# Designing a minibinder against a bacterial diphosphokinase

The target is bacterial 2-amino-4-hydroxy-6-hydroxymethyldihydropteridine diphosphokinase.

Target sequence: MASVYLSLGSNLGDRSRCLRDAIFYLQQHDFNLIKASSVYETEPVGFSPEAGQVPWFLNQVVMGEWDKLPKDVLAITQSIERRLGRERKTESFIGQPTYFSRIIDIDVLMMDHLIFRDESLELPHPRFYARRYDLMPLCEIASEGIHPVFKCSFFELLNRCDALDTVRLYDESSRA

Starting binder: DISVALDLNRRAREVRRALEAEGVRDPREKFRRIREALPREFDAVREALGEEDYEMFLRMLPRYLGLA

Predicted complex (target, then binder):
């Protein structure tokens, strides 16, 4: 049984519904959800100006217990991404390319304090320490958690984060 | 000072960018020169983390710098 932190992101279609459905399918695979952050709306970062208007993301971090090995966790999250990609394409998309937009992304941020790497998975996730859209929701539910490589708290990671993107609470009630 | 390792990572990225602007392309050479440029900072991380955690940090740092 491991404590697993997952980052969820969506910038296509009914973004809120995609996040909720991702959590539902995680639980169908025996993810024991313990904490979920609020949903944040976040500015797309790292896209070229030539990409045009990239829709803003909704981001959320969840933590739960999962009796799975790292590669099994990755296989499950990838299967959920593929499933929601197919389901949401028919509901919310009118032929838009997928290389700058994601119906759903599920990143494994950490599993306990494991340092793990193979050709497809690295733990801790190598980039979340510098991503405001991961750190803001992560700190909502676990600000005192410790990064196993930097040996500092998630709160300190957020305080030191140089990223300039907007990350703000998303008001679900205005859409419900 | 619990963020000494994170501060070193930031400074190392700055040195990496400077080396790339000078035309240095070899990732092993970049990492070697980063270590040479920041000896006090690496020593401070070693002191703060202790040997075991420092050795693990050194193994991971090239990946965090995009050099491995």
């Amino acid at each position: 049984m491991a404590s697993v932190y997952l980052s969820l992101g969506s910038n296509l279609g009914d973004r809120s519904r995609c996040l909720r459905d991702a959590i539902f399918y995680l639980q169908q695979h025996d993810f024991n959800l313990i904490k979920a952050s609020s949903v944040y709306e976040t500015e797309p970062v790292g896209f070229s100006p030539e990409a045009g208007q990239v829709p803003w993301f909704l981001n959320q971090v969840v933590m739960g217990e999962w009796d799975k090995l790292p590669k099994d966790v990755l296989a499950i999250t990838q299967s959920i991404e593929r499933r929601l990609g197919r389901e949401r394409k028919t509901e919310s998309f009118i032929g838009q390319p997928t290389y700058f937009s994601r119906i759903i992304d599920i990143d494994v941020l950490m599993m306990d304090h494991l340092i793990f790497r193979d050709e497809s998975l690295e733990l801790p996730h190598p980039r979340f320490y510098a991503r405001r859209y991961d750190l803001m929701p992560l700190c909502e539910i676990a600000s005192e958690g410790i990064h196993p490589v930097f040996k500092c708290s998630f709160f300190e990671l957020l305080n030191r984060c140089d990223a300039l993107d907007t990350v703000r609470l998303y008001d679900e009630s205005s859409r419900a | 000072d619990i963020s000494v390792a994170l501060d070193l990572n930031r400074r190392a990225r700055e040195v990496r960018r400077a080396l790339e602007a000078e035309g240095v392309r070899d990732p092993r050479e970049k990492f070697r020169r980063i270590r040479e440029a920041l000896p006090r900072e690496f020593d401070a991380v070693r002191e703060a983390l202790g040997e075991e955690d420092y050795e693990m940090f050194l193994r991971m740092l090239p990946r965090y710098l995009g050099l491995a």

Every structure and effect described here is predicted, and none comes from a binding measurement.

## Helices 1 and 4 and the N-terminus

Q: What do Leu6Val in the binder's helix 1 and Arg63Tyr in helix 4 do together?

A: They are predicted to weaken binding, so the starting design remains the template, the best design so far. Val6 keeps leucine's contacts with target Tyr129, Phe150, Leu157 and Arg160. Tyr63 removes a positive charge near target Arg117 but loses touch with Glu122. Neither replacement can be blamed individually.

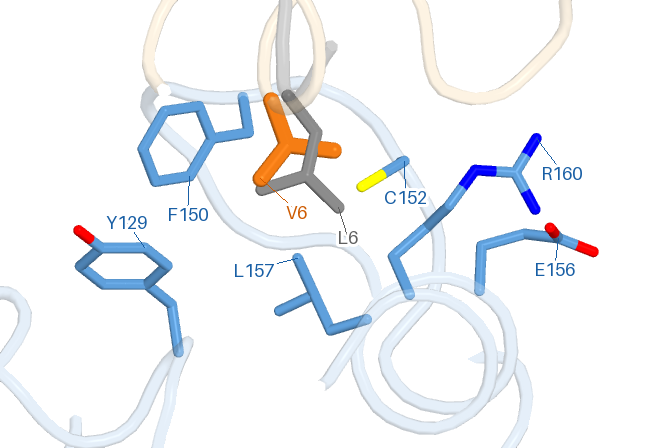
Leu6Val near target Tyr129, Phe150 and Leu157, with the old side chain gray, the new one orange and target residues blue. In every panel, a dashed line is a polar contact in that particular model; the text goes by what most predictions agree on, which may be fewer bonds.

Q: How does Leu6Met with Asn9His fare in helix 1?

A: Predicted binding is about the same, and the template stays. Met6 loses contact with target Tyr129, while His9 keeps asparagine's hydrogen bond to that ring and also rests against it. These shifts may offset each other.

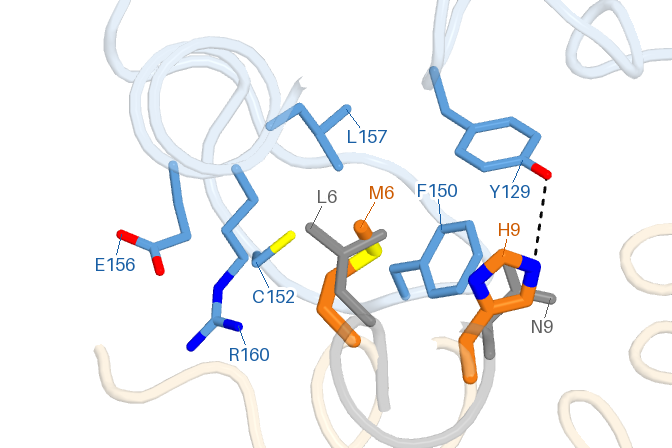
Leu6Met and Asn9His beside target Tyr129 and Phe150.

Q: What about Ile2Pro, in the binder's N-terminal loop?

A: This mutant is a better predicted binder and becomes the template. Ile2 has no consistent target contact, and Pro2 only grazes target Phe150, Lys151 and Cys152. Such light contact explains little; proline may instead steady the start of helix 1.

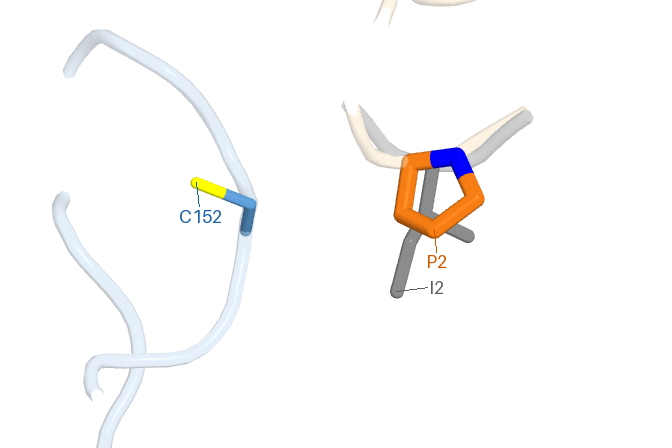
Ile2Pro next to target Cys152.

## Around target Lys151 and Arg160

Q: What happens with Asp7Trp in helix 1 and Asp53Gln in helix 4?

A: The pair is predicted to weaken binding sharply, and the binder cannot be placed reliably. In the template, Asp7 forms a salt bridge with target Arg160, and Asp53 with Lys151. Removing both negative charges is a plausible cause, though tryptophan's bulk could contribute.

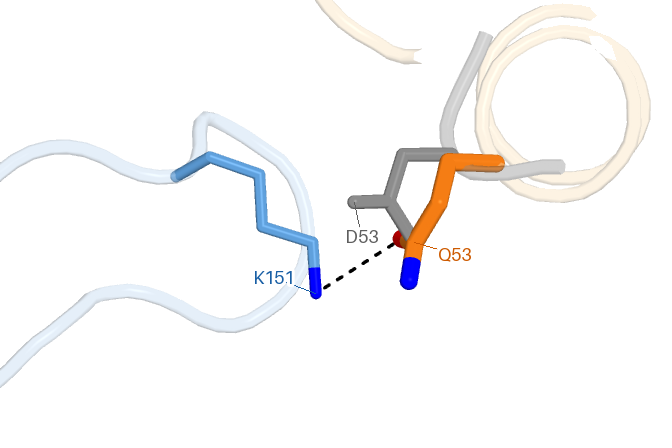
Asp53Gln beside target Lys151.

Q: And Ser3Phe with Ala5Arg, early in helix 1?

A: The result is a far poorer predicted binder, with no dependable docking position. The template's Ser3 hydrogen-bonds to target Glu156 and Arg160, which phenylalanine's side chain cannot do. Ala5 sits against target Phe150, where a long, charged arginine may not fit.

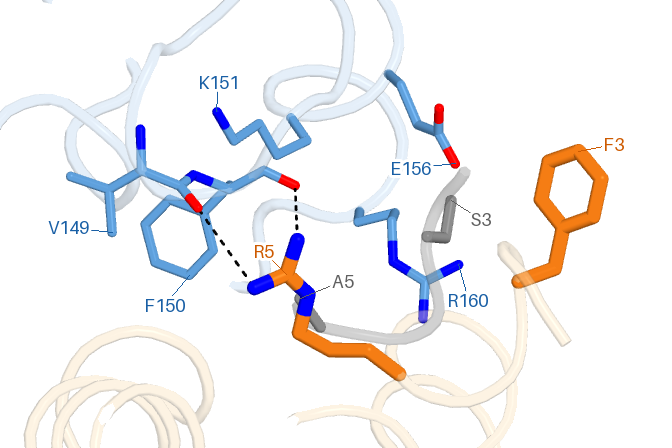
Ser3Phe and Ala5Arg near target Phe150, Glu156 and Arg160.

## The target's hydrophobic patch and its rim

Q: What does Tyr64Gln do in helix 4?

A: It is predicted to weaken binding greatly, leaving the binder's placement uncertain. Tyr64 nestles among target Pro126, Tyr129, Val149 and Phe150. A flexible, polar glutamine probably cannot cover this largely nonpolar surface as a ring does.

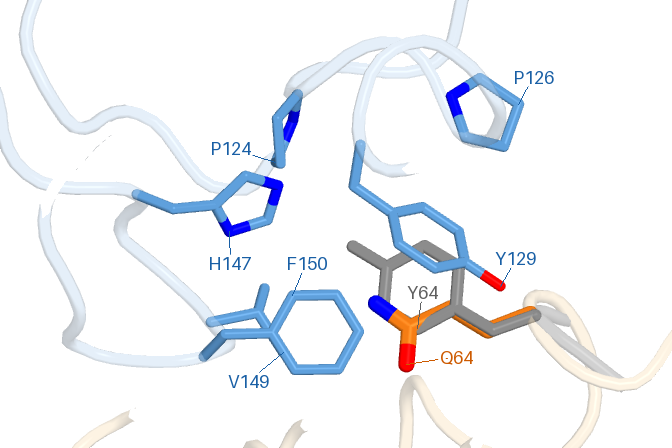
Tyr64Gln, laid onto the template's pose, among target Pro126, Tyr129, Val149 and Phe150.

Q: How does Asp7Glu compare in helix 1?

A: Predicted binding hardly changes, and the template stays. The longer acid keeps the salt bridge to target Arg160, suggesting that charge matters more here than exact length.

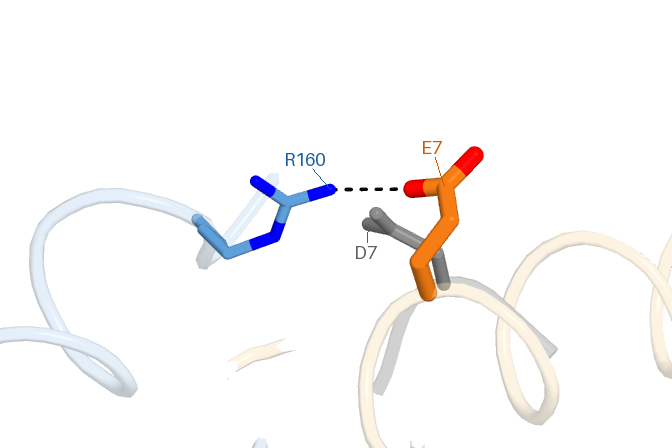
Asp7Glu facing target Arg160.

Q: What about Tyr64Phe, which removes the hydroxyl?

A: The mutant is a poorer predicted binder. Phe64 keeps tyrosine's neighbors, adds target His147 and makes a backbone hydrogen bond to Tyr129, so the contacts do not explain the decline. With the glutamine result, this suggests that both ring and hydroxyl matter.

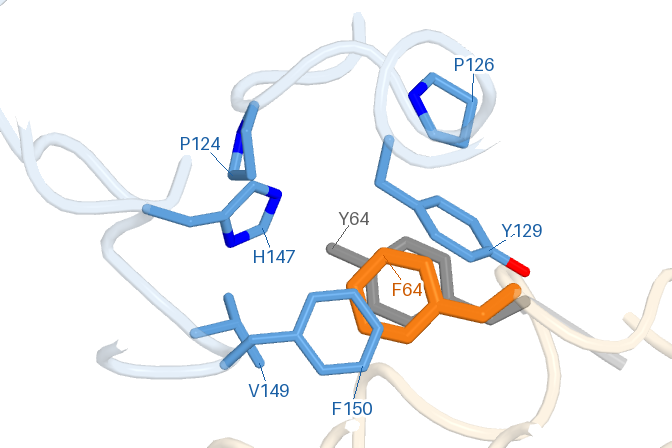
Tyr64Phe among target Pro126, Tyr129, His147 and Phe150.

Q: What comes of Leu6Gln in helix 1 with Glu55Arg in helix 4?

A: Together they are predicted to weaken binding severely. The binder docks differently, with Gln6 just brushing target Tyr99, whereas Leu6 lies against Tyr129, Phe150, Leu157 and Arg160. Position 55 has no consistent target contact in either design, so losing the hydrophobic leucine is the likelier cause, though it is not isolated.

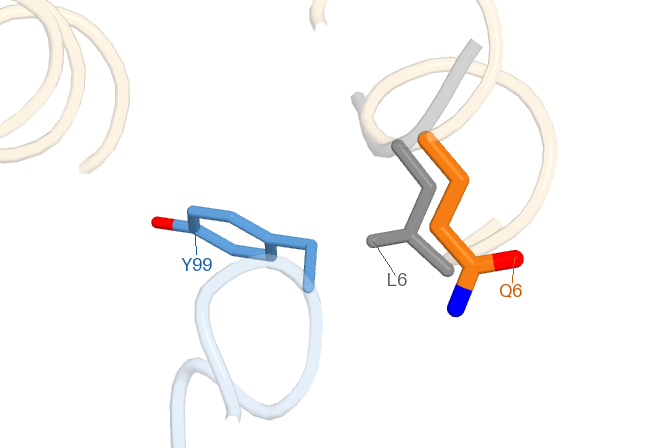
Leu6Gln near target Tyr99, with the old binder laid onto the new pose.

Q: How do Ser3Asp in helix 1 and Phe57Tyr in helix 4 fare?

A: They make a much poorer predicted binder whose position is unresolved. Asp3 would put a negative charge near target Glu156, one of serine's hydrogen-bond partners. Tyr57 adds a hydroxyl to a ring that leans on target Phe150. Either could be responsible.

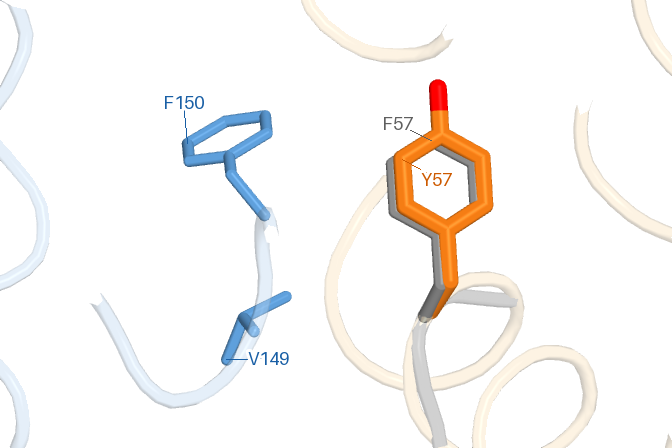
Phe57Tyr, laid onto the template's pose, beside target Val149 and Phe150.

Q: What is the effect of Met60Gln in helix 4?

A: It is predicted to strengthen binding, and this mutant becomes the template. Gln60 keeps methionine's contact with target Val149 and also reaches Ile115. A polar tip may suit the edge of the patch, though no new hydrogen bond to the target accounts for the gain.

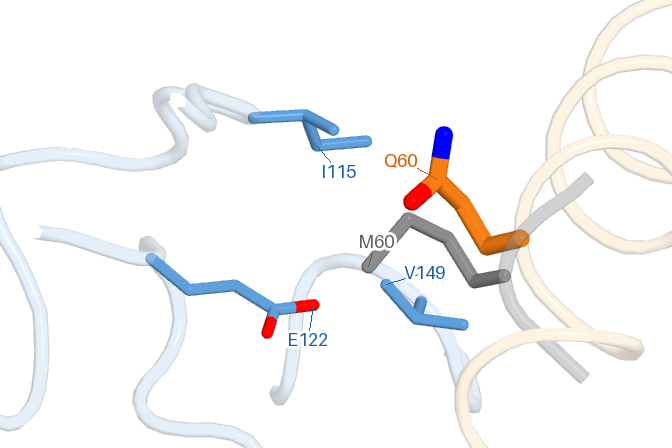
Met60Gln near target Ile115, Glu122 and Val149.

## Facing target Tyr129, Phe150 and Asp162

Q: What does Asn9Ala do in helix 1?

A: This replacement is predicted to weaken binding. Ala9 still touches target Phe150 but lacks asparagine's hydrogen bond to Tyr129, and binder Leu6 loses contact with that ring too. Binder Arg13 takes over bonds to Tyr129 and Asp162 from Asn9 and Arg10, apparently without fully compensating.

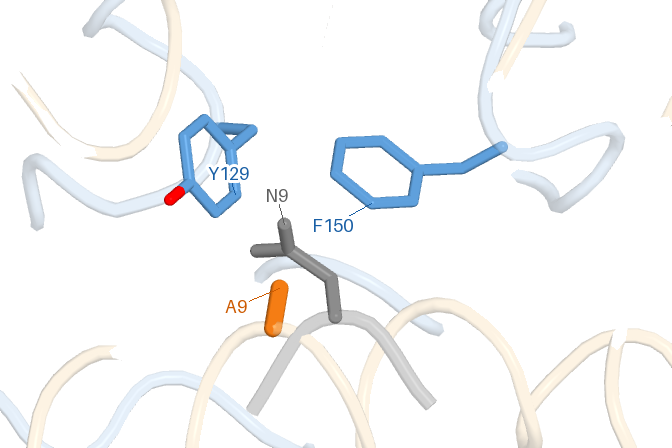
Asn9Ala beside target Tyr129 and Phe150.

Q: What if Leu6Val accompanies Asn9Ala?

A: The combination is a better predicted binder and becomes the template. Val6 contacts target Phe150, Leu157 and Arg160, while Ala9 now touches Tyr129 as well as Phe150. Binder Arg13 both hydrogen-bonds to Tyr129 and lies against it. Since Asn9Ala alone does worse, valine makes the difference in this setting, perhaps by letting the helix settle closer.

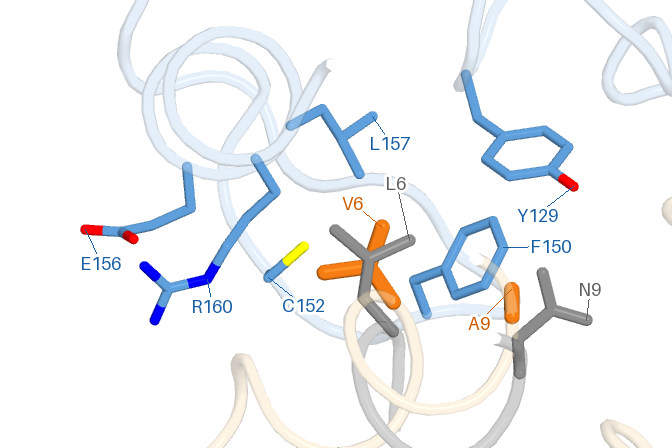
Leu6Val and Asn9Ala against target Tyr129, Phe150 and Leu157.

Q: How does Gln60Phe with Tyr64Gln fare in helix 4?

A: The pair is predicted to weaken binding drastically, and no reliable complex emerges. Gln60 touches target Val149, while Tyr64 meets Pro126, Tyr129, His147, Val149 and Phe150. A ring at 60 does not rescue the loss at 64, and its own effect remains unknown.

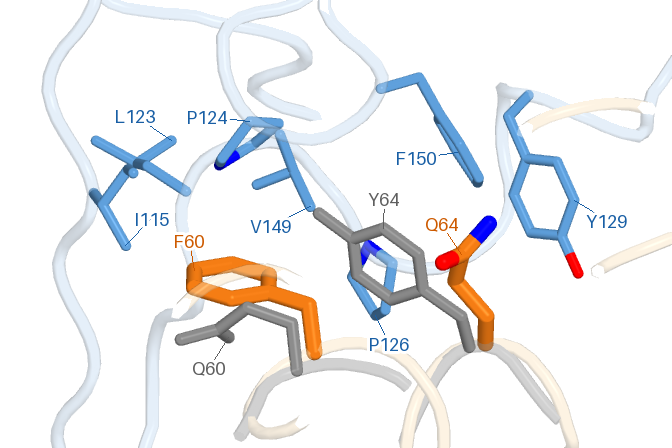
Gln60Phe and Tyr64Gln, laid onto the template's pose, near target Ile115, Tyr129 and Val149.

Q: And Arg17Ser, farther along helix 1?

A: Predicted binding is essentially unchanged, so the template stays. Arg17 only skims target Asp162, and Ser17 makes no lasting contact, consistent with a peripheral position.

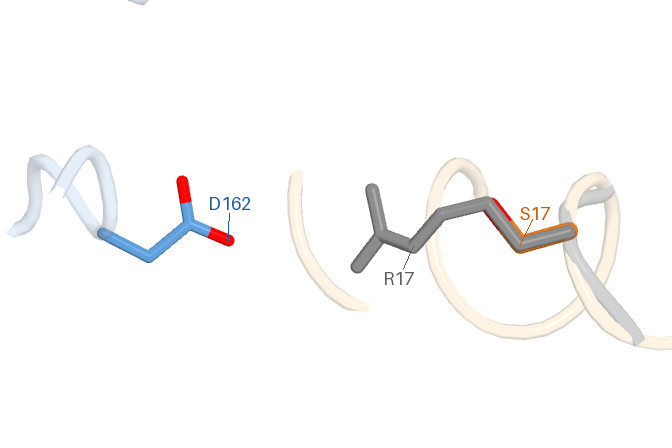
Arg17Ser near target Asp162.

Q: What do Val6Glu and Arg10Leu do in helix 1?

A: This mutant is a far poorer predicted binder, without a trustworthy placement. Glu6 would push a charge against target Phe150 and Leu157, where valine sits. Leu10 removes a positive charge beside target Asp162. Both could hurt, and their effects cannot be separated.

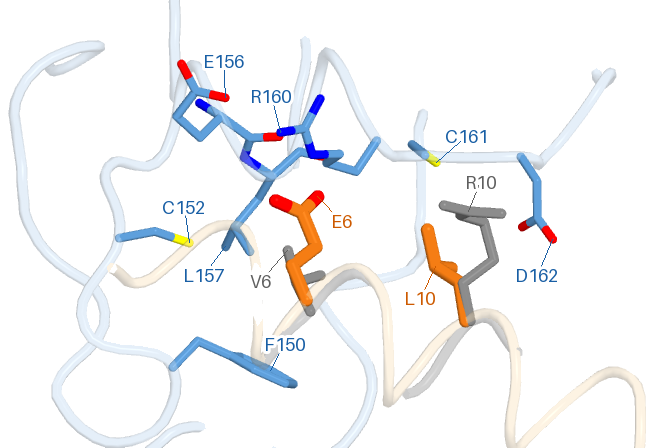
Val6Glu and Arg10Leu, laid onto the template's pose, near target Phe150, Leu157 and Asp162.

## What this target wants

The best design carries Ile2Pro, Leu6Val, Asn9Ala and Met60Gln. It is a far better predicted binder than the start, with a confidently modelled interface.

Final binder: DPSVAVDLARRAREVRRALEAEGVRDPREKFRRIREALPREFDAVREALGEEDYEMFLRQLPRYLGLA

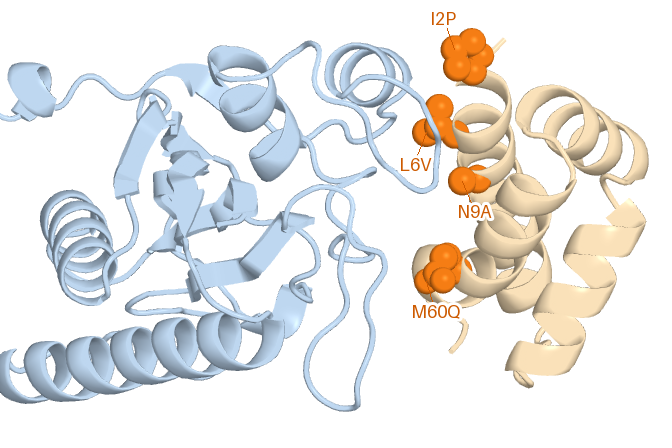
The final complex, with the target pale blue, the binder pale orange and side chains that differ from the start as orange spheres.

The predictions favor a nonpolar core around target Tyr129, Val149, Phe150 and Leu157. Binder helix 1 supplies small side chains, Ala5, Val6 and Ala9, with Ala9 favored alongside valine but not leucine at 6. Helix 4 supplies the rings of Phe57 and Tyr64, and tyrosine at 64 beats both phenylalanine and glutamine.

Around that core, the favored design pairs an acid at 7 with target Arg160, Asp53 with Lys151, and Arg13 with Asp162 and Tyr129. Ser3 hydrogen-bonds to target Glu156 and Arg160. Proline is preferred at 2 and glutamine at 60, while position 17 tolerates serine.

The predictions argue most directly against replacing Tyr64. They also caution against polar or charged residues at 6, bulk or charge at 3 and 5, and removing the acids at 7 and 53, although those warnings all come from paired replacements.